Researcher: How does a nanobody grip a surface where small alanines and exposed aromatic rings lie among charged side chains that are comfortable in water? That is the problem posed by this bacterial HicB family antitoxin, from a type II toxin-antitoxin system.

The target is: MSRTLSSLRYAILISYSEIDQGWLADVPDLAHCTAFGHSPREALDELERALAAWMQAAKNESKPIPEPRARFDIDQR

The starting nanobody is: QVQLQESGGGLVQAGGSLRLSCAASGRTSSIYVTGWFRQAPGKEREFVAAISRIRGTTKYVDSVKGRFTISRDNSKNTVYLEMNSLKPEDTAVYYCGAADYSSPSIDTEEYYGYWGQGTQVTVSS

The predicted pose of the binder on its target:
């Protein structure tokens, strides 16, 4: 069974970082589940790998995996 | 492929302040989290504070909350630990560590795969 970003319905945030000179991607519901890429697509691809590592670390440490709950208010800027 | 160099340690009187620096070189874009640990003589290395490279999220051990501040300057590939209101029990060798993967827990020694050589902090009474 493969657990992927598309199959798990977590919110994903992608944004540009002037500090890192590139794109950041994270899953707000999952503490410290983040990735970097030189394009939004690359950041998302790296986030898939970060999610796999995050899930494995959670299993190894017997940590609970939070359910998808994050929502973004699109009226806030 | 990440190298870490601590600096800024020294001798200070109780109540005093120090700022530690952890300069990273090599594949610094691979770093997810940088953390500070400390080891007093005869004790295990213990977690002090950590900061994520992405979004700058921080975590502190309870005993340093309100006294220590971790921060980052990614343009210099450097993480700082500002230590205020220092106490004799803060005396230890302080190590910076870096982790190159995502994890739900960032306060365990095993998470960090790269380490500096340590810098001594001595707080006199």
């Amino acid at each position: 069974m493969s657990r992927t970003l598309s199959s798990l319905r977590y919110a994903i945030l992608i944004s540009y970082s002037e500090i890192d000179q590139g794109w950041l991607a994270d899953v707000p519901d999952l503490a410290h589940c983040t990735a970097f890429g030189h394009s939004p697509r690359e950041a998302l691809d790296e986030l898939e790998r970060a999610l796999a590592a995050w899930m494995q670390a959670a299993k190894n440490e017997s940590k609970p995996i939070p359910e998808p709950r994050a929502r973004f208010d699109i009226d806030q800027r | 492929q990440v190298q870490l160099q601590e600096s800024g340690g020294g001798l200070v009187q109780a109540g005093g302040s120090l700022r530690l620096s952890c300069a990273a070189s090599g594949r610094t874009s691979s770093i997810y989290v940088t953390g500070w640990f400390r080891q007093a003589p005869g004790k295990e290395r213990e977690f002090v504070a950590a900061i994520s490279r992405i979004r700058g999220t921080t975590k502190y051990v309870d005993s340093v909350k309100g006294r220590f501040t971790i921060s980052r300057d990614n343009s210099k590939n450097t993480v700082y630990l500002e230590m205020n209101s220092l106490k004799p029990e803060d005396t230890a060798v302080y190590y910076c560590g870096a982790a190159d993967y995502s994890s739900p827990s960032i306060d365990t020694e095993e998470y960090y795969g790269y380490w500096g050589q340590g810098t001594q902090v001595t707080v006199s009474s």

Modeller: Every structure and binding outcome here is computed, with nothing measured. Numbering runs sequentially along each chain rather than by an antibody scheme. Each step mutates the best design so far, the reference. At first that is the starting nanobody, which has no reliable pose.

Researcher: Would you expect Y32N in CDR1, I54F in CDR2 and S103T in CDR3 to help it engage the target?

Modeller: No, predicted engagement is about the same. Changing side chains in all three loops still yields no dependable pose, so the reference stays.

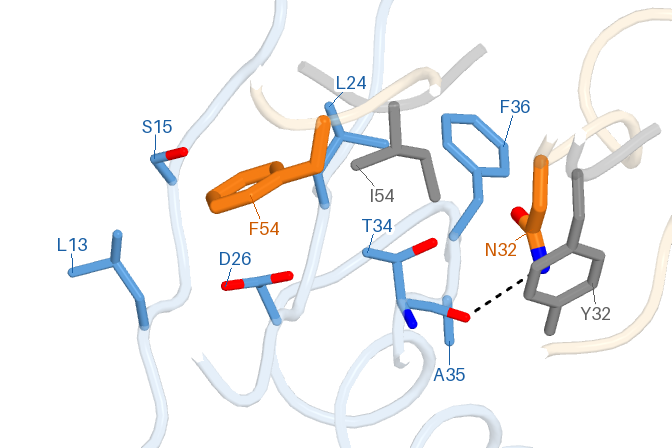
Binder mutations I54F and Y32N near target Leu24, Thr34, Ala35 and Phe36, with old side chains gray, new ones orange and target residues blue. Here and below, any dashes link polar atoms that lie close in one sampled model; the description keeps to bonds found in a majority of the models.

Researcher: Is it a worse binder after S105W and E110R, both in CDR3?

Modeller: No, it is predicted to bind far better, and becomes the reference. A defined pose appears, with Trp105 lying against target Trp54, Ala57, Ala58, Glu61 and Lys63. Arg110 forms a salt bridge with target Glu61, and touches Asn60 while hydrogen bonding to its backbone. The broad ring probably covers nonpolar helix surface while the charge reversal suits Glu61, though their shares cannot be separated here.

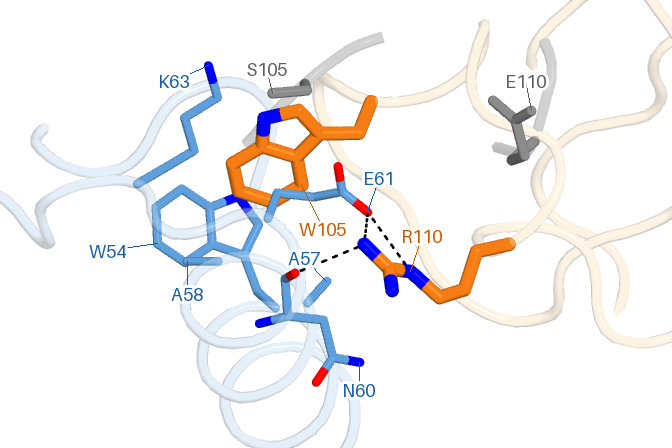
S105W and E110R beside target Trp54, Ala57, Asn60 and Glu61.

Researcher: What affinity change is expected from Y32G with D100K, in CDR3?

Modeller: None to speak of, so neither is kept. Binder Tyr32 rests on target Ala35 and hydrogen bonds to the Phe36 backbone; glycine does neither. Asp100 makes a backbone hydrogen bond to target Arg49, whereas lysine only grazes Glu46. Other contacts rearrange and may compensate: binder Arg55 pairs with target Asp26, and Tyr101 reaches Glu46 and Arg49.

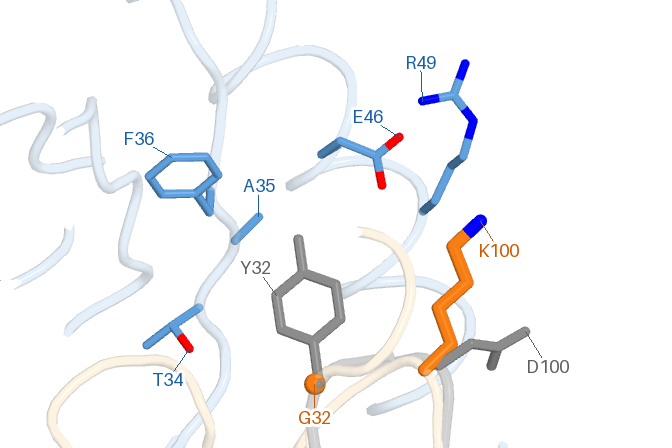
Y32G and D100K with target Ala35, Phe36, Glu46 and Arg49.

Researcher: Would I regret ordering S102G, in CDR3?

Modeller: Probably, as predicted binding is far worse. Ser102 hydrogen bonds to the backbone of target His32, and with glycine no reliable pose remains. Losing the hydroxyl and loosening the loop could both contribute.

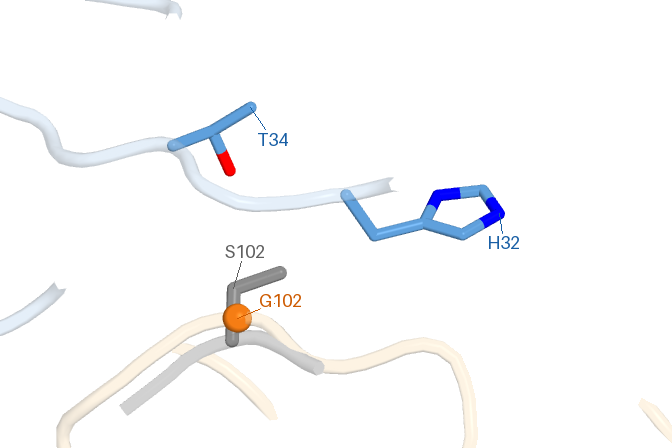
S102G near target His32 and Thr34.

Researcher: In short, what is the expected effect of R55N in CDR2 with D100S?

Modeller: It should greatly diminish binding. Binder Arg55 and Asp100 make backbone hydrogen bonds to target Asp20 and Arg49 respectively, and the variant has no dependable pose. Each mutation removes a charge complementary to that partner, but either could be responsible.

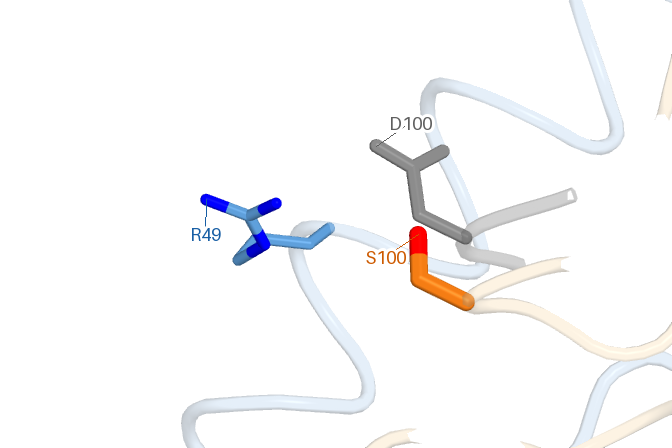
D100S beside target Arg49.

Researcher: Should Y32F, D100K and S103L together help engagement?

Modeller: No, they should hinder it. Binder Phe32 touches target Thr34 and Ala35 but lacks tyrosine's hydrogen bond, and Lys100 finds no steady partner. Leu103 settles against target Trp54 and Ala57, where serine only brushes His32 and Trp54. Meanwhile binder Tyr101 leaves Ala57 and Arg110 loses its bond to Asn60, so the added packing may displace existing contacts.

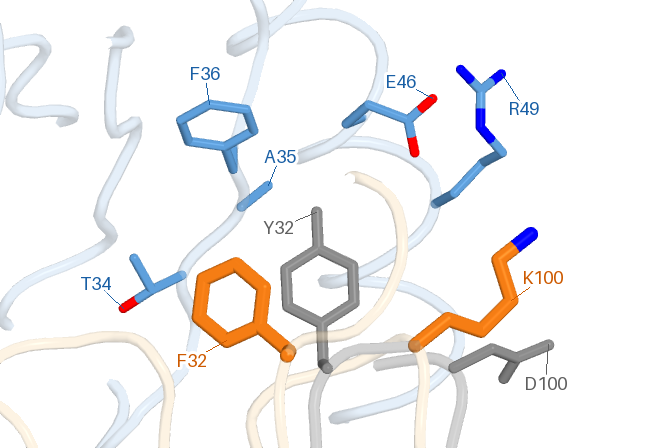
Y32F and D100K with target Thr34, Ala35, Phe36 and Arg49.

Researcher: Does it bind worse than the reference after Y101L and P104A, both in CDR3?

Modeller: Yes, far worse in the prediction. Tyr101 spans target Ala53, Trp54 and Ala57, while leucine reaches only Ala53. Pro104 sits against target Ala31, His32 and Trp54, and alanine loses His32. New CDR2 salt bridges to target Asp20 and Asp26 do not make up for it. I infer that the rings supply coverage, and proline perhaps stiffness too.

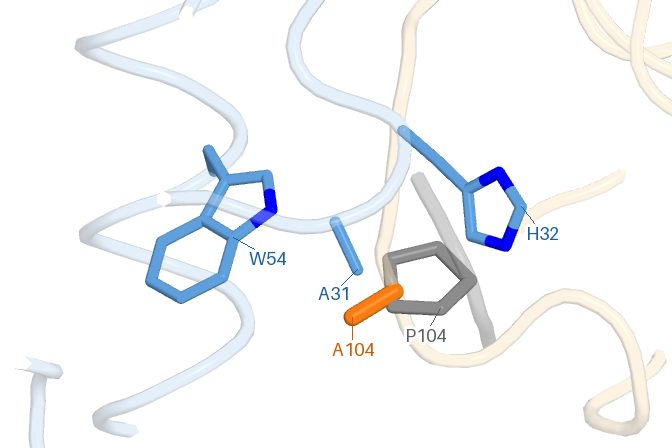
P104A against target Ala31, His32 and Trp54.

Researcher: How should affinity change with W105I alone?

Modeller: A decrease is expected. Isoleucine keeps target Glu61 and Lys63 but gives up Trp54, Ala57 and Ala58. The pose shifts, pulling binder Tyr32 off target Ala35 and Phe36. Being hydrophobic seems insufficient here; the position apparently needs tryptophan's reach.

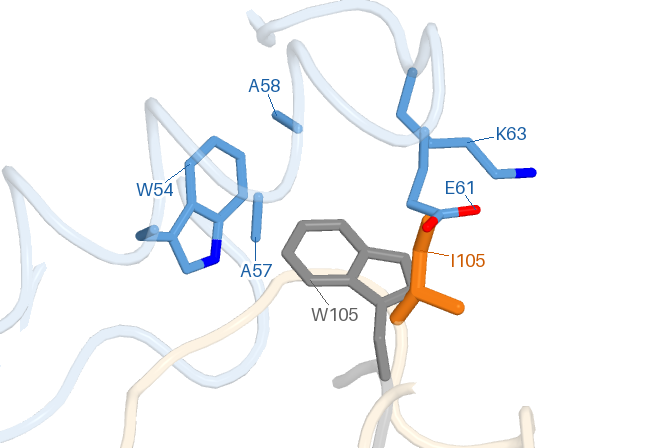
W105I with target Trp54, Ala57, Ala58, Glu61 and Lys63.

Researcher: Is Y101L with S102D and R110L an order I would regret?

Modeller: Probably, since modelled binding falls sharply. No trustworthy pose remains. The variant removes the ring on the target helix and the charge facing Glu61, and puts a carboxylate where serine bonds to the His32 backbone. Any of these could hurt.

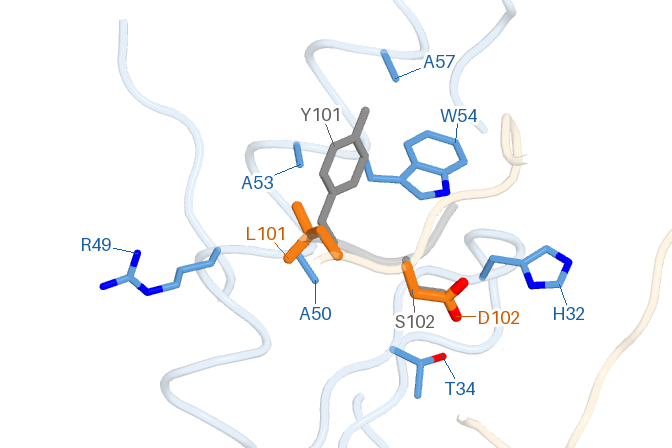
Y101L and S102D near target His32, Ala53, Trp54 and Ala57.

Researcher: Briefly, what should R53K and I54R in CDR2 do to binding?

Modeller: They are expected to weaken it greatly. Binder Arg53 lies on target Phe36, while lysine has no steady contact. Binder Ile54 rests on target Leu24 and Thr34; arginine instead touches Leu24 and Phe36 and forms a salt bridge with Asp20. The pose shifts and binder Tyr32 loses its strand contacts, suggesting that the new charge pair comes at the expense of overall fit.

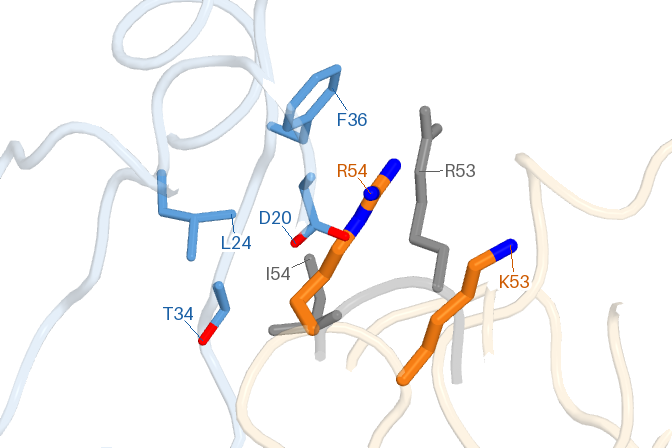
I54R and R53K with target Asp20, Leu24, Thr34 and Phe36.

Researcher: Would D100N, S102T and R110N help it engage?

Modeller: No, they are predicted to hinder it. Thr102 keeps the bond to the target His32 backbone and adds one to that of Thr34. But Asn100 loses target Arg49, and Asn110 only skims Glu61, without the salt bridge or the Asn60 contacts. Those losses plausibly outweigh the extra bond.

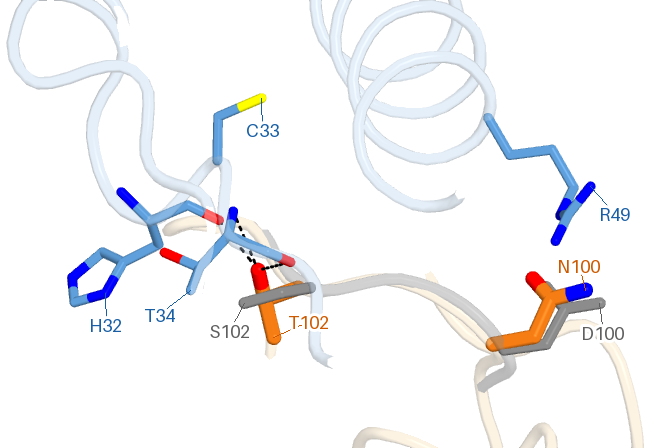
S102T and D100N near target His32, Thr34 and Arg49.

Researcher: Is it a poorer binder with R55Y, S102T and R110Y?

Modeller: Yes, it is modelled as much poorer. Tyr55 retains the backbone bond to target Asp20 and adds packing on Ile19 and Leu24, and Thr102 again makes its extra bond. However, Tyr110 scarcely reaches target Glu61, binder Tyr101 leaves Ala57, and Pro104 leaves Ala31. The gains apparently cannot offset a looser CDR3.

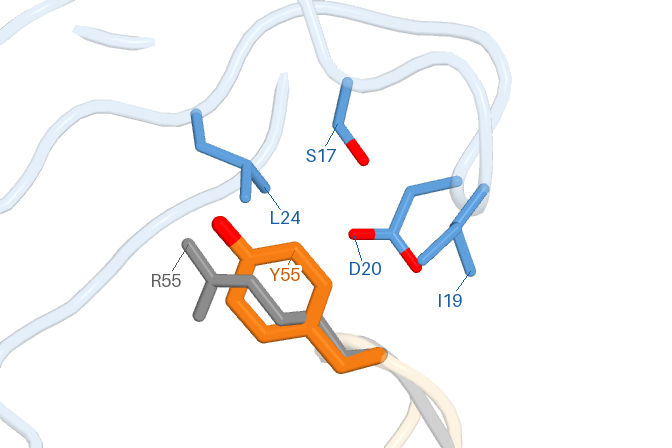
R55Y beside target Ile19, Asp20 and Leu24.

Researcher: What is the expected affinity change for Y32I, Y101D and P104A?

Modeller: A large decrease, with no reliable pose. Three rings that contact the target disappear together. Placing aspartate against the nonpolar face of target Ala53, Trp54 and Ala57 is probably costly, though this step does not isolate it.

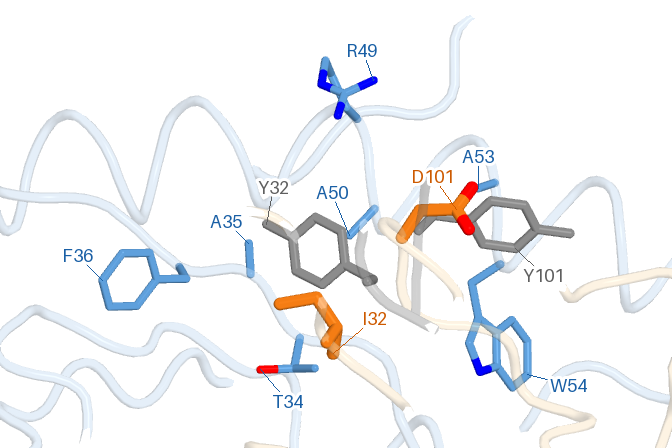
Y101D and Y32I near target Ala35, Phe36, Ala53 and Trp54.

Researcher: Would I be sorry to order Y32Q, Y101L and P104A?

Modeller: Probably, because predicted binding is far worse. The two CDR3 mutations already do badly as a pair. With glutamine also replacing binder Tyr32 at the target strand, there is no rescue, and the pose becomes uncertain.

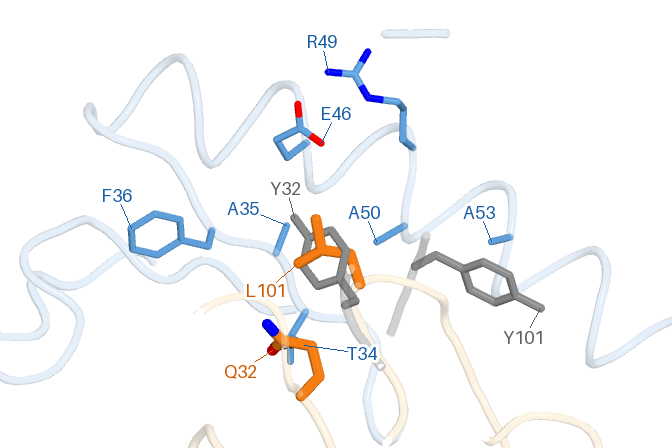
Y101L and Y32Q near target Ala35, Phe36, Ala50 and Ala53.

Researcher: What is the short answer on Y32F with S103Y?

Modeller: Expect much weaker binding. No dependable pose emerges. Phenylalanine lacks the hydroxyl of binder Tyr32, and tyrosine may be too bulky where Ser103 just brushes target His32 and Trp54. Phe32 is compatible with a pose in the earlier Leu103 variant, which casts some suspicion on Tyr103.

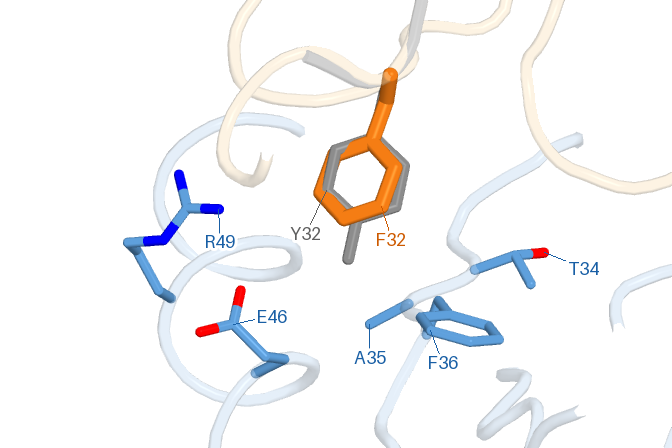
Y32F, overlaid on the reference pose, with target Thr34, Ala35 and Phe36.

Researcher: Would you expect T28P in CDR1, with R53K and T57E in CDR2, to help engagement?

Modeller: Yes, they should help, and all three enter the reference. Binder position 28 makes no steady contact before or after. Lys53 gives up target Phe36 and just grazes Asp20, while binder Glu57 brushes target His32 where threonine has no steady partner. These contacts do not explain the gain. They do show that Lys53 can be tolerated, pointing to I54R as the likelier problem earlier.

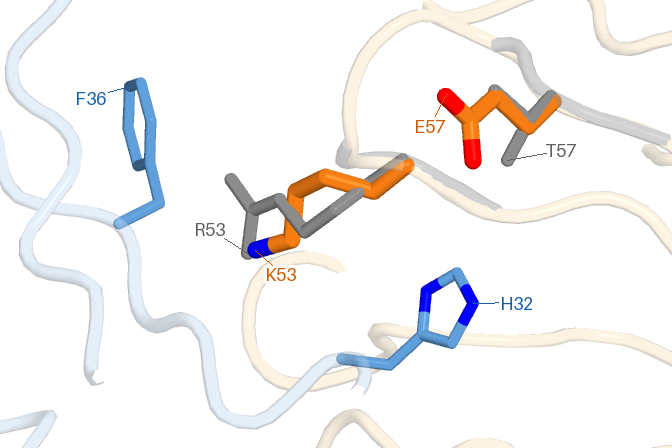
R53K and T57E with target His32 and Phe36.

Researcher: Does S102G bind worse than this new reference?

Modeller: Yes, the prediction is far worse. A pose survives this time, but glycine only brushes target His32, without the hydrogen bond. Binder Tyr101 loses target Ala50 and Ala57, and Pro104 loses Ala31. That suggests Ser102 also holds its neighbours in place.

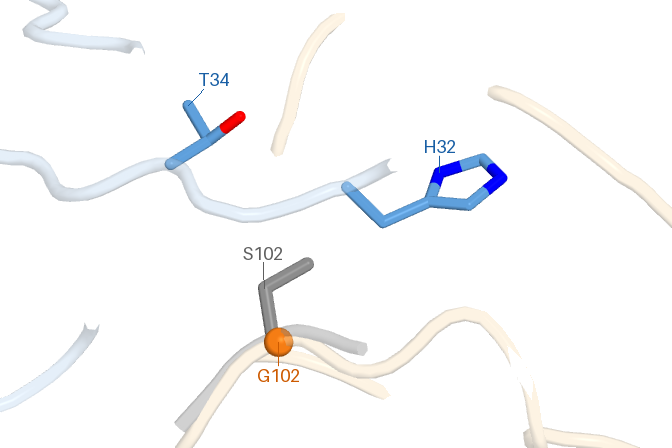
S102G beside target His32 and Thr34.

Researcher: What affinity change do you expect from D100K and T108P in CDR3?

Modeller: A large decrease, and the pose is no longer reliable. In this reference Asp100 has both a backbone hydrogen bond and a salt bridge with target Arg49, which lysine could repel. Thr108 only grazes target Glu61, but proline could distort the loop. Since D100K is tolerated alongside Y32G earlier, I cannot blame charge alone.

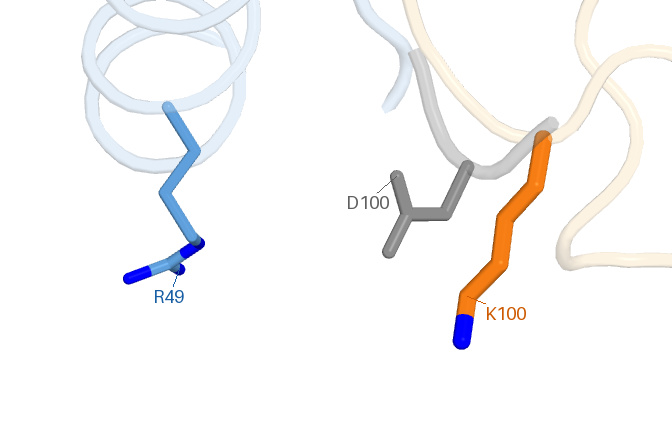
D100K next to target Arg49.

Researcher: Is Y101F something I would regret ordering?

Modeller: No, it improves predicted binding and becomes the reference. Phenylalanine covers the same target residues as tyrosine: Ala50, Ala53, Trp54 and Ala57. With that packing unchanged, my inference is that the ring does the work and the hydroxyl is costly to bury against this nonpolar patch.

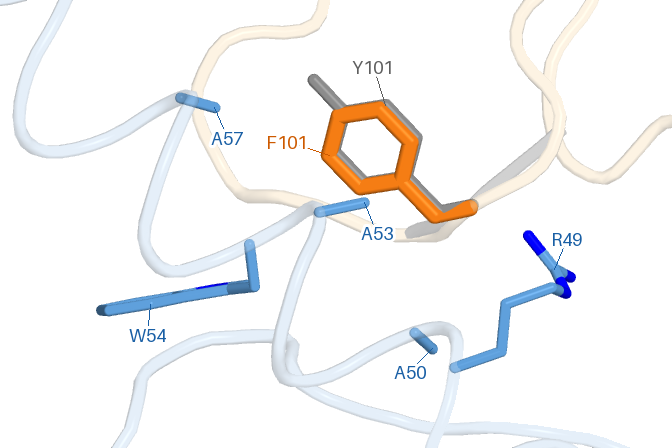
Y101F against target Ala50, Ala53, Trp54 and Ala57.

Researcher: Which design is best overall?

Modeller: That one, carrying T28P, R53K, T57E, Y101F, S105W and E110R. It has a confidently modelled interface and is predicted to bind far better than the start.

Its sequence is: QVQLQESGGGLVQAGGSLRLSCAASGRPSSIYVTGWFRQAPGKEREFVAAISKIRGETKYVDSVKGRFTISRDNSKNTVYLEMNSLKPEDTAVYYCGAADFSSPWIDTERYYGYWGQGTQVTVSS

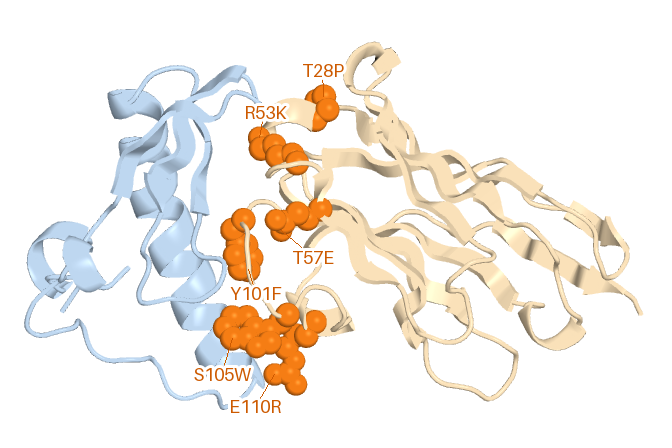
The final complex, with the target pale blue, the binder pale orange and side chains that differ from the start as orange spheres.

Researcher: So what does this target want from a binder?

Modeller: The predictions favor a CDR3 that lays rings along the target helix around Trp54: phenylalanine at binder position 101 and tryptophan at 105, with Pro104 against the target's Ala31 and His32. They favor a small hydroxyl side chain at 102 to bond with that loop's backbone. At the edges, binder Asp100 complements target Arg49, and Arg110 reaches Asn60, though its early salt bridge to Glu61 is not evident in the final model, where Thr108 touches that residue.

Outside CDR3, binder Ile54 covers target Leu24 and Thr34, and Arg55 makes a backbone bond to Asp20. Binder Tyr32 meets target Ala35, Phe36 and Glu46, but seems less essential.

The predictions argue most directly against glycine at 102 and the smaller isoleucine at 105. With less certainty, because other mutations come along, they disfavor losing the ring at 101 or 104, enlarging 103, and replacing Ile54 or Arg110. Extra contacts elsewhere do not appear to pay when they loosen the hold of CDR3.